# A nanobody against a bacterial four helix bundle protein

The target, a bacterial four helix bundle protein or one domain of it: MQKFDLEDRTTEFAKRVIRLCKAVPKNSMNNRLIGQVVGSAGSVGANYREANDSLGKKDFVHRLKISRKESKEAIHWLELIAEANPELKTRMNDLFNEAKELRNILSAIIKKVEK

The starting nanobody, numbered sequentially along its chain: EVQLLESGGGLVQAGDSLRLSCAASGRAARAEAMGWFRQAPGKEREFVAAINLIRGSTYYADSVKGRFTISRDNAKNTVYLQMNSLKPEDTAIYYCAAGYIARYTSYSDEEIYGYWGQGTQVTVSS

Co-folded model of the target and the binder:
């Protein structure tokens, strides 16, 4: 099994979200949900990478909190996609769990670094 | 579900060696870092050793440097702790842990390890 640092793991999460979205039926409701979840999933990794390039500890924590916020939003949008498309719900379970795992990892780092 | 499984603990005499193993599965097998912590009766859990599974770098508590060696077999998703020149002070439950390293954190920080094994007892008699 391939080992990932967290930058790579967040990118892989966003790629998996994109693959899910390719399988979602295209209609006006789903198209809006897809746009939201792709945005949130991409932002998890983007903000984590910004944290790694931050100018100091306070900036680092600030960016991590944004990354964690985006992971929570991605969970929300995934729940709505599952509601709108119940046939996809089972295949989304792993992706739900990954989003929650990323939230939990980011929370642990924030807690440690804040003090 | 058990994602980290320790093995190799036991009762040995001072001066003996033991090798602990920790097999990772599921999400723990994807972790960037794995390490060992130990807890003696009535004491706080303390850092022993860690390895970055991508880069191969290793880290040790001062109390075990030169005596303990951490190593990995990425193909088997397993890390090992070779414990040489064991002392009665090494008696503890040894826990395997897996997680991710971030800026302003250290391999000794329990908080970065999101996955923990149930522990294996090591007892060193004098």
């Amino acid at each position: 099994m391939q080992k990932f640092d967290l930058e790579d793991r967040t990118t892989e999460f966003a790629k998996r979200v994109i693959r899910l979205c390719k399988a979602v039926p295209k209609n006006s409701m789903n198209n809006r949900l897809i746009g939201q979840v792709v945005g949130s999933a991409g932002s998890v990794g983007a903000n984590y990478r910004e944290a790694n390039d931050s100018l100091g500890k306070k900036d680092f924590v600030h960016r991590l909190k944004i990354s964690r916020k985006e992971s929570k939003e991605a969970i929300h949008w995934l729940e709505l996609i599952a509601e709108a498309n119940p046939e996809l719900k089972t295949r989304m379970n792993d992706l739900f769990n990954e989003a929650k795992e990323l939230r939990n990892i980011l929370s642990a780092i924030i807690k440690k670094v804040e003090k | 579900e058990v994602q980290l499984l320790e093995s190799g603990g036991g009762l040995v005499q001072a001066g003996d060696s033991l090798r602990l193993s920790c097999a990772a599965s599921g999400r723990a097998a994807r972790a960037e870092a794995m390490g060992w912590f130990r807890q003696a009766p009535g004491k706080e859990r303390e850092f022993v050793a860690a390895i970055n599974l991508i880069r191969g770098s290793t880290y040790y508590a001062d109390s075990v440097k030169g005596r303990f060696t951490i190593s990995r077999d990425n193909a088997k998703n397993t890390v090992y702790l070779q414990m040489n020149s064991l002392k009665p002070e090494d008696t503890a439950i040894y826990y395997c842990a897996a997680g991710y390293i971030a800026r302003y954190t250290s391999y000794s920080d329990e908080e970065i390890y999101g996955y923990w094994g149930q522990g294996t007892q090591v007892t060193v008699s004098s």

Every structure and every change in binding here is a prediction, not a measurement.

## The CDR2 and CDR3 contacts

How would you describe the impact of alanine in place of the binder's Ile54, together with glutamate in place of Thr105? Strongly negative, the prediction says. In the starting design, Ile54 in CDR2 rests on the target's Asp5, while Thr105 in CDR3 only grazes its Ile109, Lys112 and Val113. The variant has no reliable pose, so neither replacement can be singled out. The starting design remains the incumbent, the best so far.

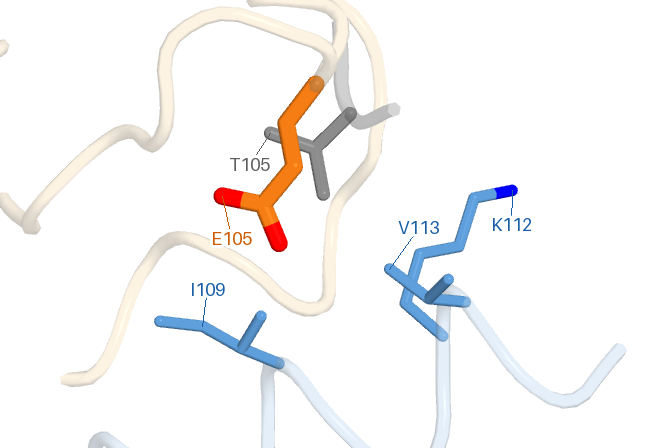
Glutamate in place of Thr105, overlaid on the earlier pose near the target's Ile109, Lys112 and Val113, with the old side chain gray, the new one orange and target residues blue. These views use one predicted model apiece and draw its polar contacts as dashes; the text goes by what most predictions agree on, which may be fewer bonds.

Suppose we put isoleucine in place of Leu53 and tryptophan in place of Tyr100. What happens to binding? Little change is predicted. Isoleucine meets the target's Lys3 just as leucine does. Tryptophan keeps tyrosine's packing on the target's Leu6, Arg9 and Ile105, but loses the Asp5 contact and the hydrogen bond to Arg9. A large aromatic ring may do much of the work here. The incumbent stays.

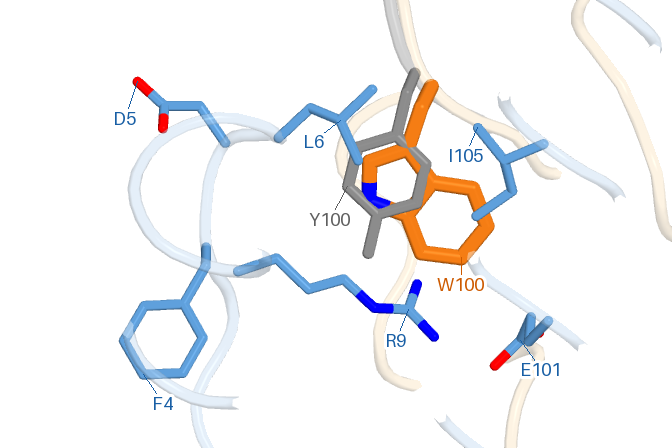
Tryptophan in place of Tyr100, with the target's Asp5, Leu6, Arg9 and Ile105.

Is the variant with valine in place of Leu53 a weaker or stronger partner? Stronger, in the prediction. Valine still lies against the target's Lys3, and the gains come elsewhere: the binder's Ile54 reaches Lys3 too, Ala29 meets the target's Met1, and Arg27 forms a salt bridge with its Asp94. Perhaps the shorter side chain lets the neighbouring loops settle closer. This becomes the incumbent.

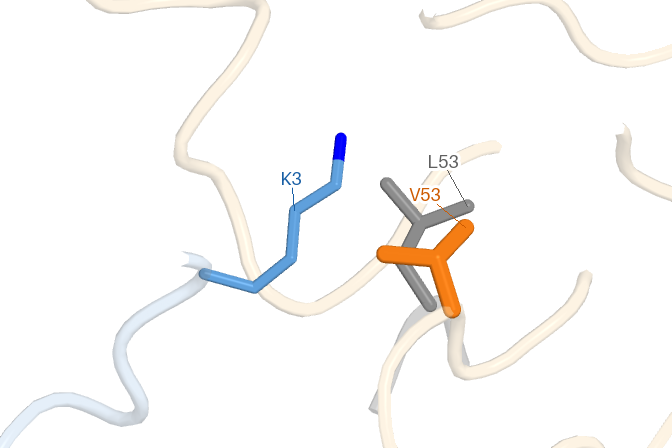
Valine in place of Leu53, beside the target's Lys3.

With phenylalanine in place of Tyr104, does the nanobody bind more or less avidly? Neither; modelled binding looks about the same. Both rings sit against the target's Gly56, Lys57, Phe60 and Val113. Removing the hydroxyl costs a hydrogen bond to the Lys57 backbone, while the binder's Arg103 gains one to the target's Ala51 backbone. The ring seems to matter more than its hydroxyl. We keep the incumbent.

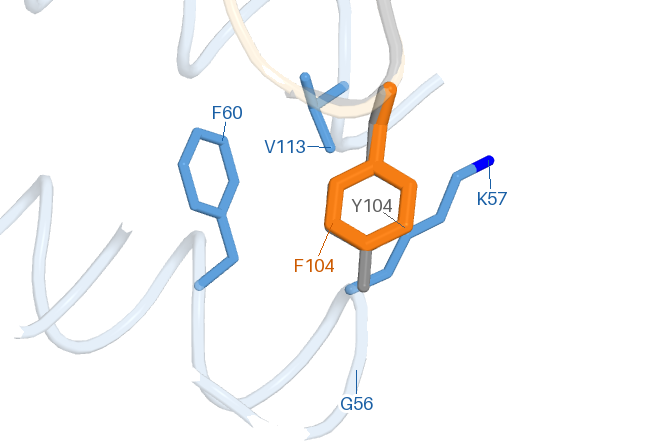
Phenylalanine in place of Tyr104, among the target's Gly56, Lys57, Phe60 and Val113.

## Around the target's N-terminus

Does histidine in place of Glu32, with leucine in place of Val53, weaken or strengthen the grip? It is predicted to weaken it. Histidine, in CDR1, keeps glutamate's contact with the target's Asp5 and adds Phe4; leucine stays on Lys3. These contacts show no obvious fault. Restoring leucine undoes the earlier gain, however, which could explain the decline without implicating histidine. Neither replacement is kept.

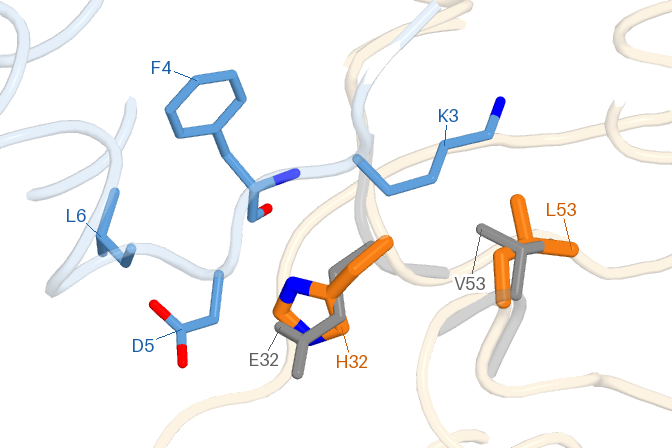
Histidine in place of Glu32 and leucine in place of Val53, with the target's Lys3, Phe4 and Asp5.

What is the impact of glutamine in place of Ile54, on its own? Sharply negative, as computed. Isoleucine spans the target's Lys3, Phe4 and Asp5, whereas glutamine holds only Phe4. The backbone hydrogen bond between the binder's Arg30 and that Phe4 also disappears. A branched, nonpolar side chain plausibly braces this stretch of target against CDR1 in a way a flexible amide cannot. Ile54 stays.

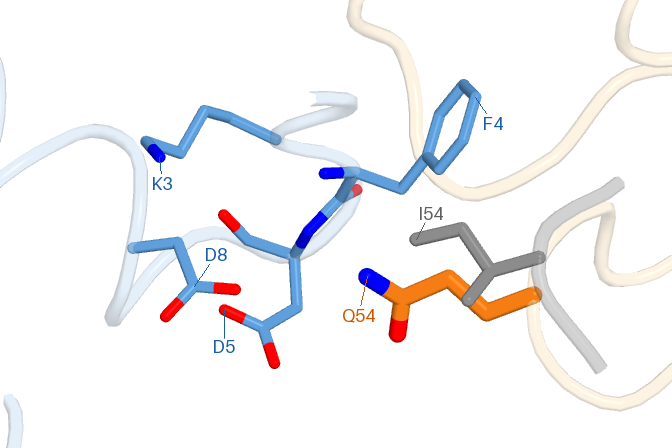
Glutamine in place of Ile54, near the target's Lys3, Phe4 and Asp5.

## Along the helices

Suppose we introduce glutamate in place of Tyr100 and valine in place of Tyr104. What follows? Predicted binding falls steeply. The incumbent's Tyr100 covers the target's Asp5, Leu6, Arg9 and Ile105, and Tyr104 covers the patch around Phe60. No dependable pose emerges without them. Losing both broad rings probably removes too much packing, though we cannot divide the blame. The incumbent stands.

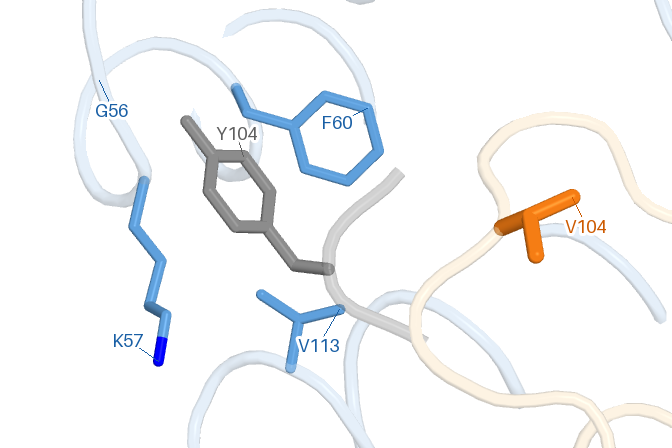
Valine in place of Tyr104, overlaid on the earlier pose beside the target's Gly56, Lys57, Phe60 and Val113.

Is a variant with histidine in place of Arg27 and tryptophan in place of Ile54 a weaker or stronger partner? Far weaker, by prediction. Arg27 forms salt bridges with the target's Asp94, Glu98 and Glu101; histidine, shorter and mostly neutral, merely brushes Arg9. Tryptophan scarcely reaches the target's Asp5, and CDR1 loses contacts with Met1 and Lys3. Either replacement could be responsible, but bulk seems no substitute for isoleucine's fit. Both are dropped.

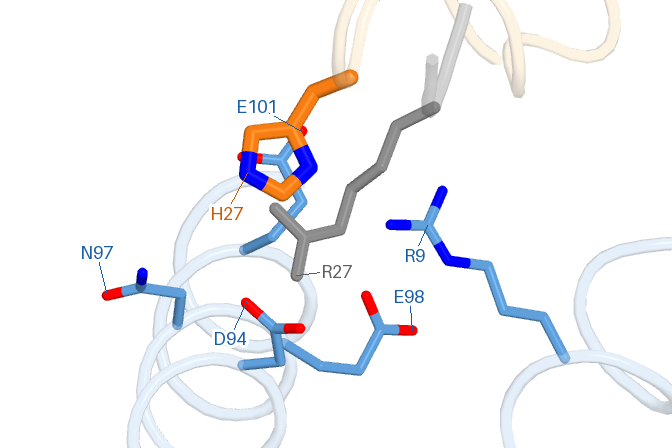
Histidine in place of Arg27, with the target's Arg9, Asp94, Glu98 and Glu101.

With phenylalanine in place of Tyr100 and asparagine in place of Ala102, is binding more or less avid? Much less, the modelling suggests, and the pose is unresolved. Phenylalanine cannot make tyrosine's hydrogen bond to the target's Arg9, but the tolerated tryptophan variant lacks it too. Suspicion therefore leans toward asparagine, a larger, polar group where Ala102 meets the target's nonpolar Ile109, although this round cannot prove it. The incumbent is unchanged.

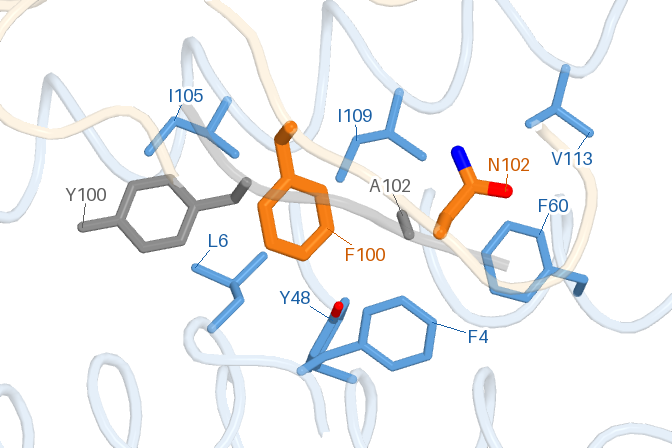
Phenylalanine in place of Tyr100 and asparagine in place of Ala102, with the target's Leu6, Phe60, Ile105 and Ile109.

## CDR1 and CDR3 together

Does serine in place of Arg30, with asparagine in place of Gly114, loosen or tighten the grip? It tightens it, according to the prediction. Serine preserves arginine's packing on the target's Met1 and Phe4 and the backbone hydrogen bond to Phe4. Asparagine reaches the target's Ile105, where glycine has no lasting contact, and the binder's framework residue Asn74 picks up Lys3. The added packing may help, as may less positive charge near the target's arginines. Both replacements enter the new incumbent, with the credit undivided.

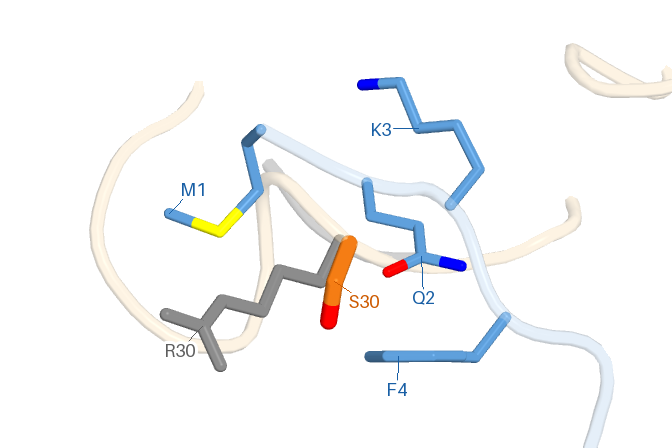
Serine in place of Arg30, alongside the target's Met1 and Phe4.

How would you rate serine in place of Ala29, combined with lysine in place of Tyr104? Very damaging, in the computation, which finds no trustworthy pose. Ala29 touches the target's Met1 and hydrogen bonds to Lys3 through its backbone. Lysine at 104 removes the ring from the target's Phe60 and would bring positive charge near its Lys57. That is a plausible cause, but serine may contribute. We carry neither forward.

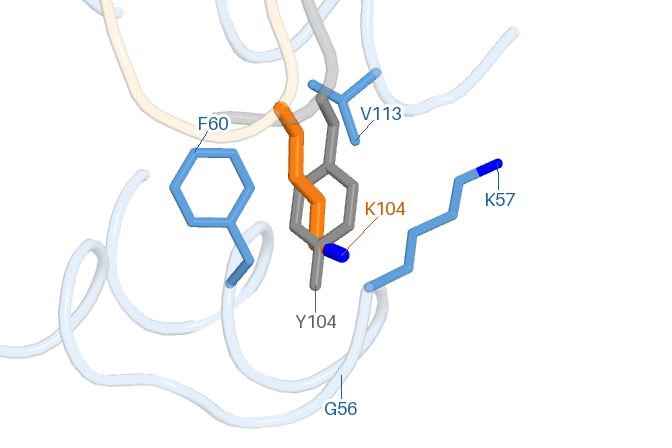
Lysine in place of Tyr104, with the target's Gly56, Lys57, Phe60 and Val113.

Suppose the binder has phenylalanine in place of Arg27 and arginine in place of Asn114. What happens? Binding is expected to weaken. Phenylalanine rests on the target's Glu101 but gives up the salt bridges to Asp94, Glu98 and Glu101. Arg114 makes its own bridge to Glu101 and packs on the target's Asn104 and Ile105. That apparently fails to compensate, suggesting that the acidic patch is better served from position 27. The incumbent holds.

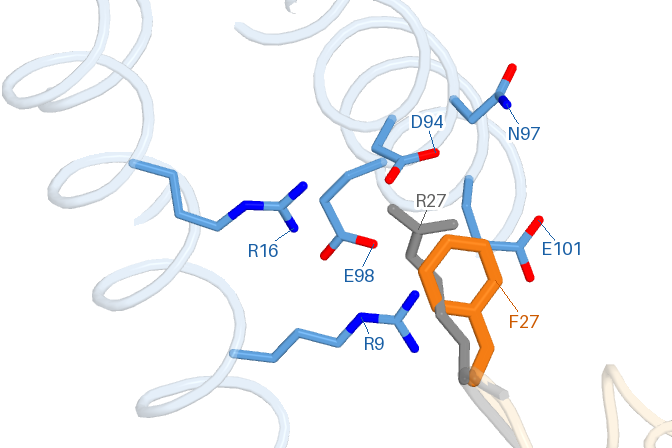
Phenylalanine in place of Arg27, near the target's Asp94, Glu98 and Glu101.

Is the nanobody with alanine in place of Tyr115 a weaker or stronger partner? Neither, as modelled. Tyrosine hydrogen bonds to the target's Arg9 and Glu101, and alanine makes no persistent contact. The binder's Asn114 takes up a hydrogen bond to Glu101, however, and Arg27 packs on Arg9 while leaving Asp94. Neighbours may be covering the loss. With nothing gained, Tyr115 remains.

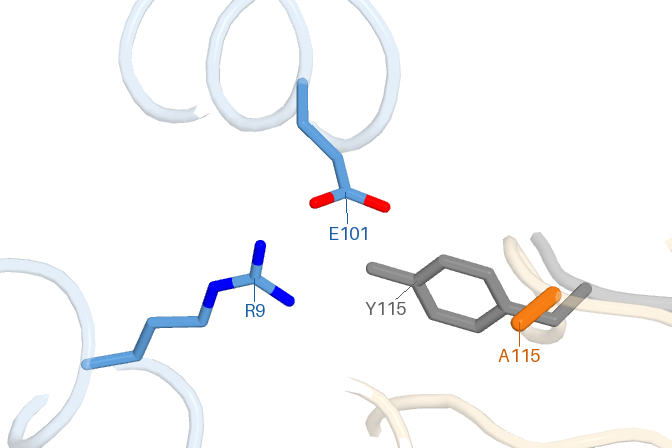
Alanine in place of Tyr115, with the target's Arg9 and Glu101.

Given glutamate in place of Ser30, does the binder hold on more or less avidly? Computed binding is essentially unchanged. Glutamate keeps the packing on the target's Met1 and Phe4 and the backbone hydrogen bond, although the binder's Arg27 loses bonds to the target's Asp94 and Glu101. A main-chain bond can be made by many residues, which may explain the tolerance. Serine is retained.

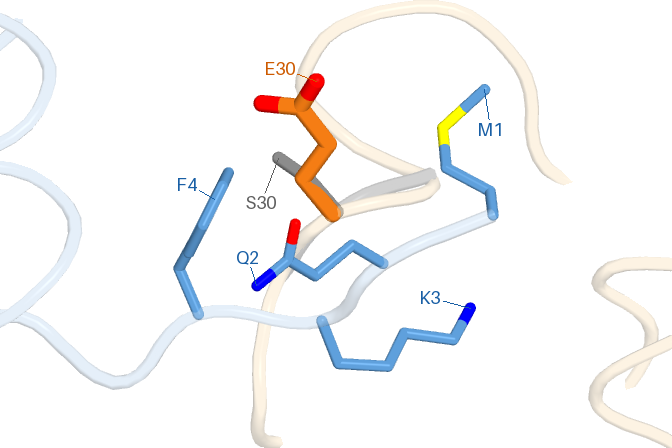
Glutamate in place of Ser30, beside the target's Met1 and Phe4.

## The CDR3 tip and the N-terminal loop

Does leucine in place of Thr105 weaken or strengthen the grip? Neither, the prediction says. Threonine only skims the target's Lys112 and Val113, while leucine packs against both and Ile109. The binder's Glu111 also switches its salt bridge from the target's Lys115 to Lys112. Leucine suits this partly nonpolar surface, yet the extra contact brings no clear benefit. Thr105 stays.

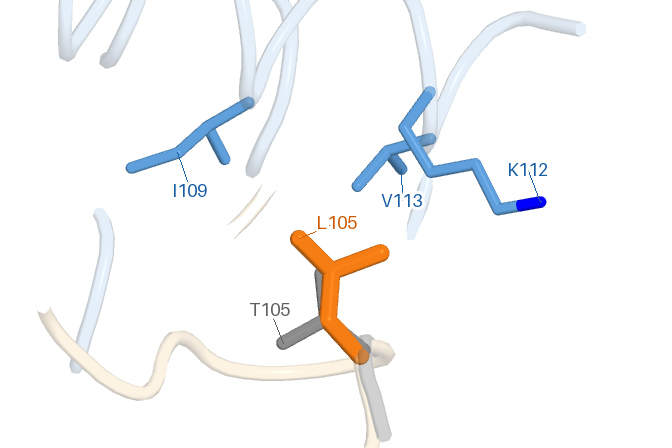
Leucine in place of Thr105, against the target's Ile109, Lys112 and Val113.

What is the effect of glutamine in place of Val53, along with lysine in place of Arg103? Positive, in the prediction. Glutamine still packs on the target's Lys3. Lysine keeps arginine's hydrogen bonds to the target's Asn52 and Ser54 and its packing on Asn52 and Phe60, but not the bond to Ala51. Elsewhere, the binder's Arg27 loses its bridge to Asp94, Asn74 leaves Lys3, and Tyr104 loses its bond to Lys57. The contacts do not explain the improvement, and neither replacement is isolated. The pair joins the incumbent.

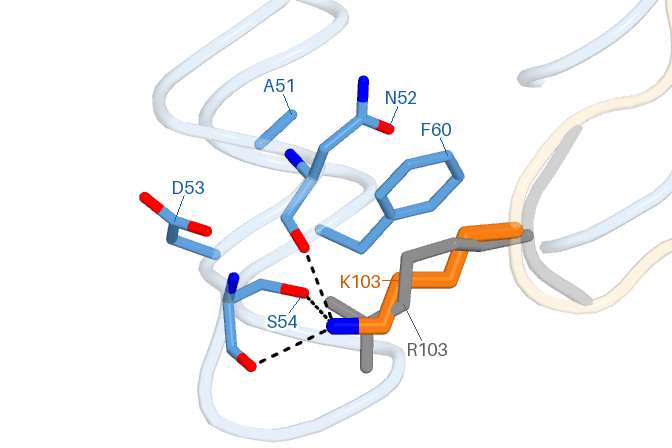
Lysine in place of Arg103, with the target's Ala51, Asn52, Ser54 and Phe60.

Suppose we put aspartate in place of Ser30. What happens to binding? Hardly anything is expected to change. Aspartate keeps the backbone hydrogen bond to the target's Phe4 and adds packing there, while the binder's Ile54 loses its own Phe4 contact. Again the main chain seems to be what counts at position 30. The incumbent stays.

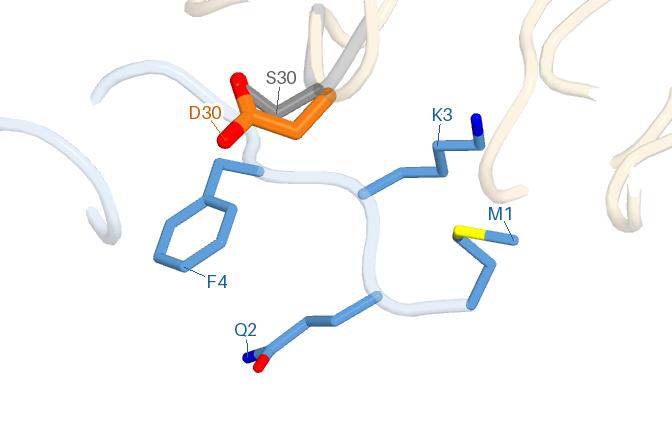
Aspartate in place of Ser30, next to the target's Lys3 and Phe4.

## What this target wants

The best design carries Ser30, Gln53, Lys103 and Asn114. It has a confidently modelled interface and is predicted to bind far better than the start.

Its sequence: EVQLLESGGGLVQAGDSLRLSCAASGRAASAEAMGWFRQAPGKEREFVAAINQIRGSTYYADSVKGRFTISRDNAKNTVYLQMNSLKPEDTAIYYCAAGYIAKYTSYSDEEIYNYWGQGTQVTVSS

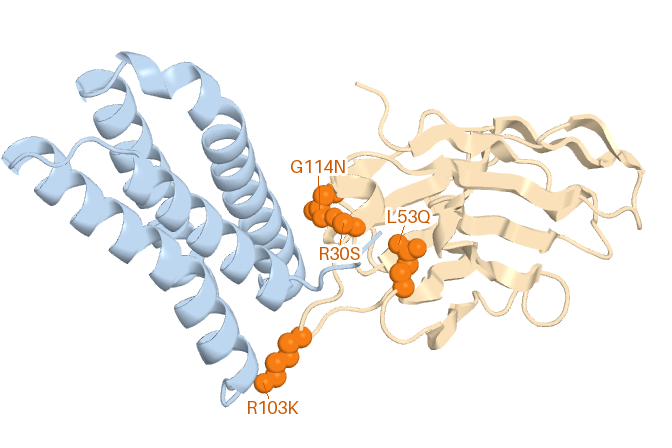
The whole final complex, with the target pale blue, the binder pale orange and side chains that differ from the start as orange spheres.

At the target's N-terminal loop, the predictions favor isoleucine at binder position 54, across Lys3, Phe4 and Asp5, supported by backbone hydrogen bonds from CDR1. Position 30 accepts serine or an acidic residue. At 53, valine beats leucine, and glutamine does well in the company of Lys103.

Along the helices, they favor aromatic rings at binder positions 100 and 104, facing the target's Leu6 and Ile105 and its Phe60 and Val113 respectively. Small Ala102 fits against Ile109, and a long basic side chain at 103 reaches Asn52 and Ser54. Arg27 serves the acidic patch around Glu98, and Asn114 adds contact with Ile105. The binder's Asp109 and Glu111 pair with the target's Lys112 and Lys115, though neither is tested by replacement. Positions 105 and 115 show some latitude.

The clearest thing to avoid is glutamine at 54. On the weaker evidence of paired replacements, the predictions also disfavor alanine or tryptophan there, nonaromatic residues at 100 or 104, a larger polar group at 102, and giving up Arg27's charge.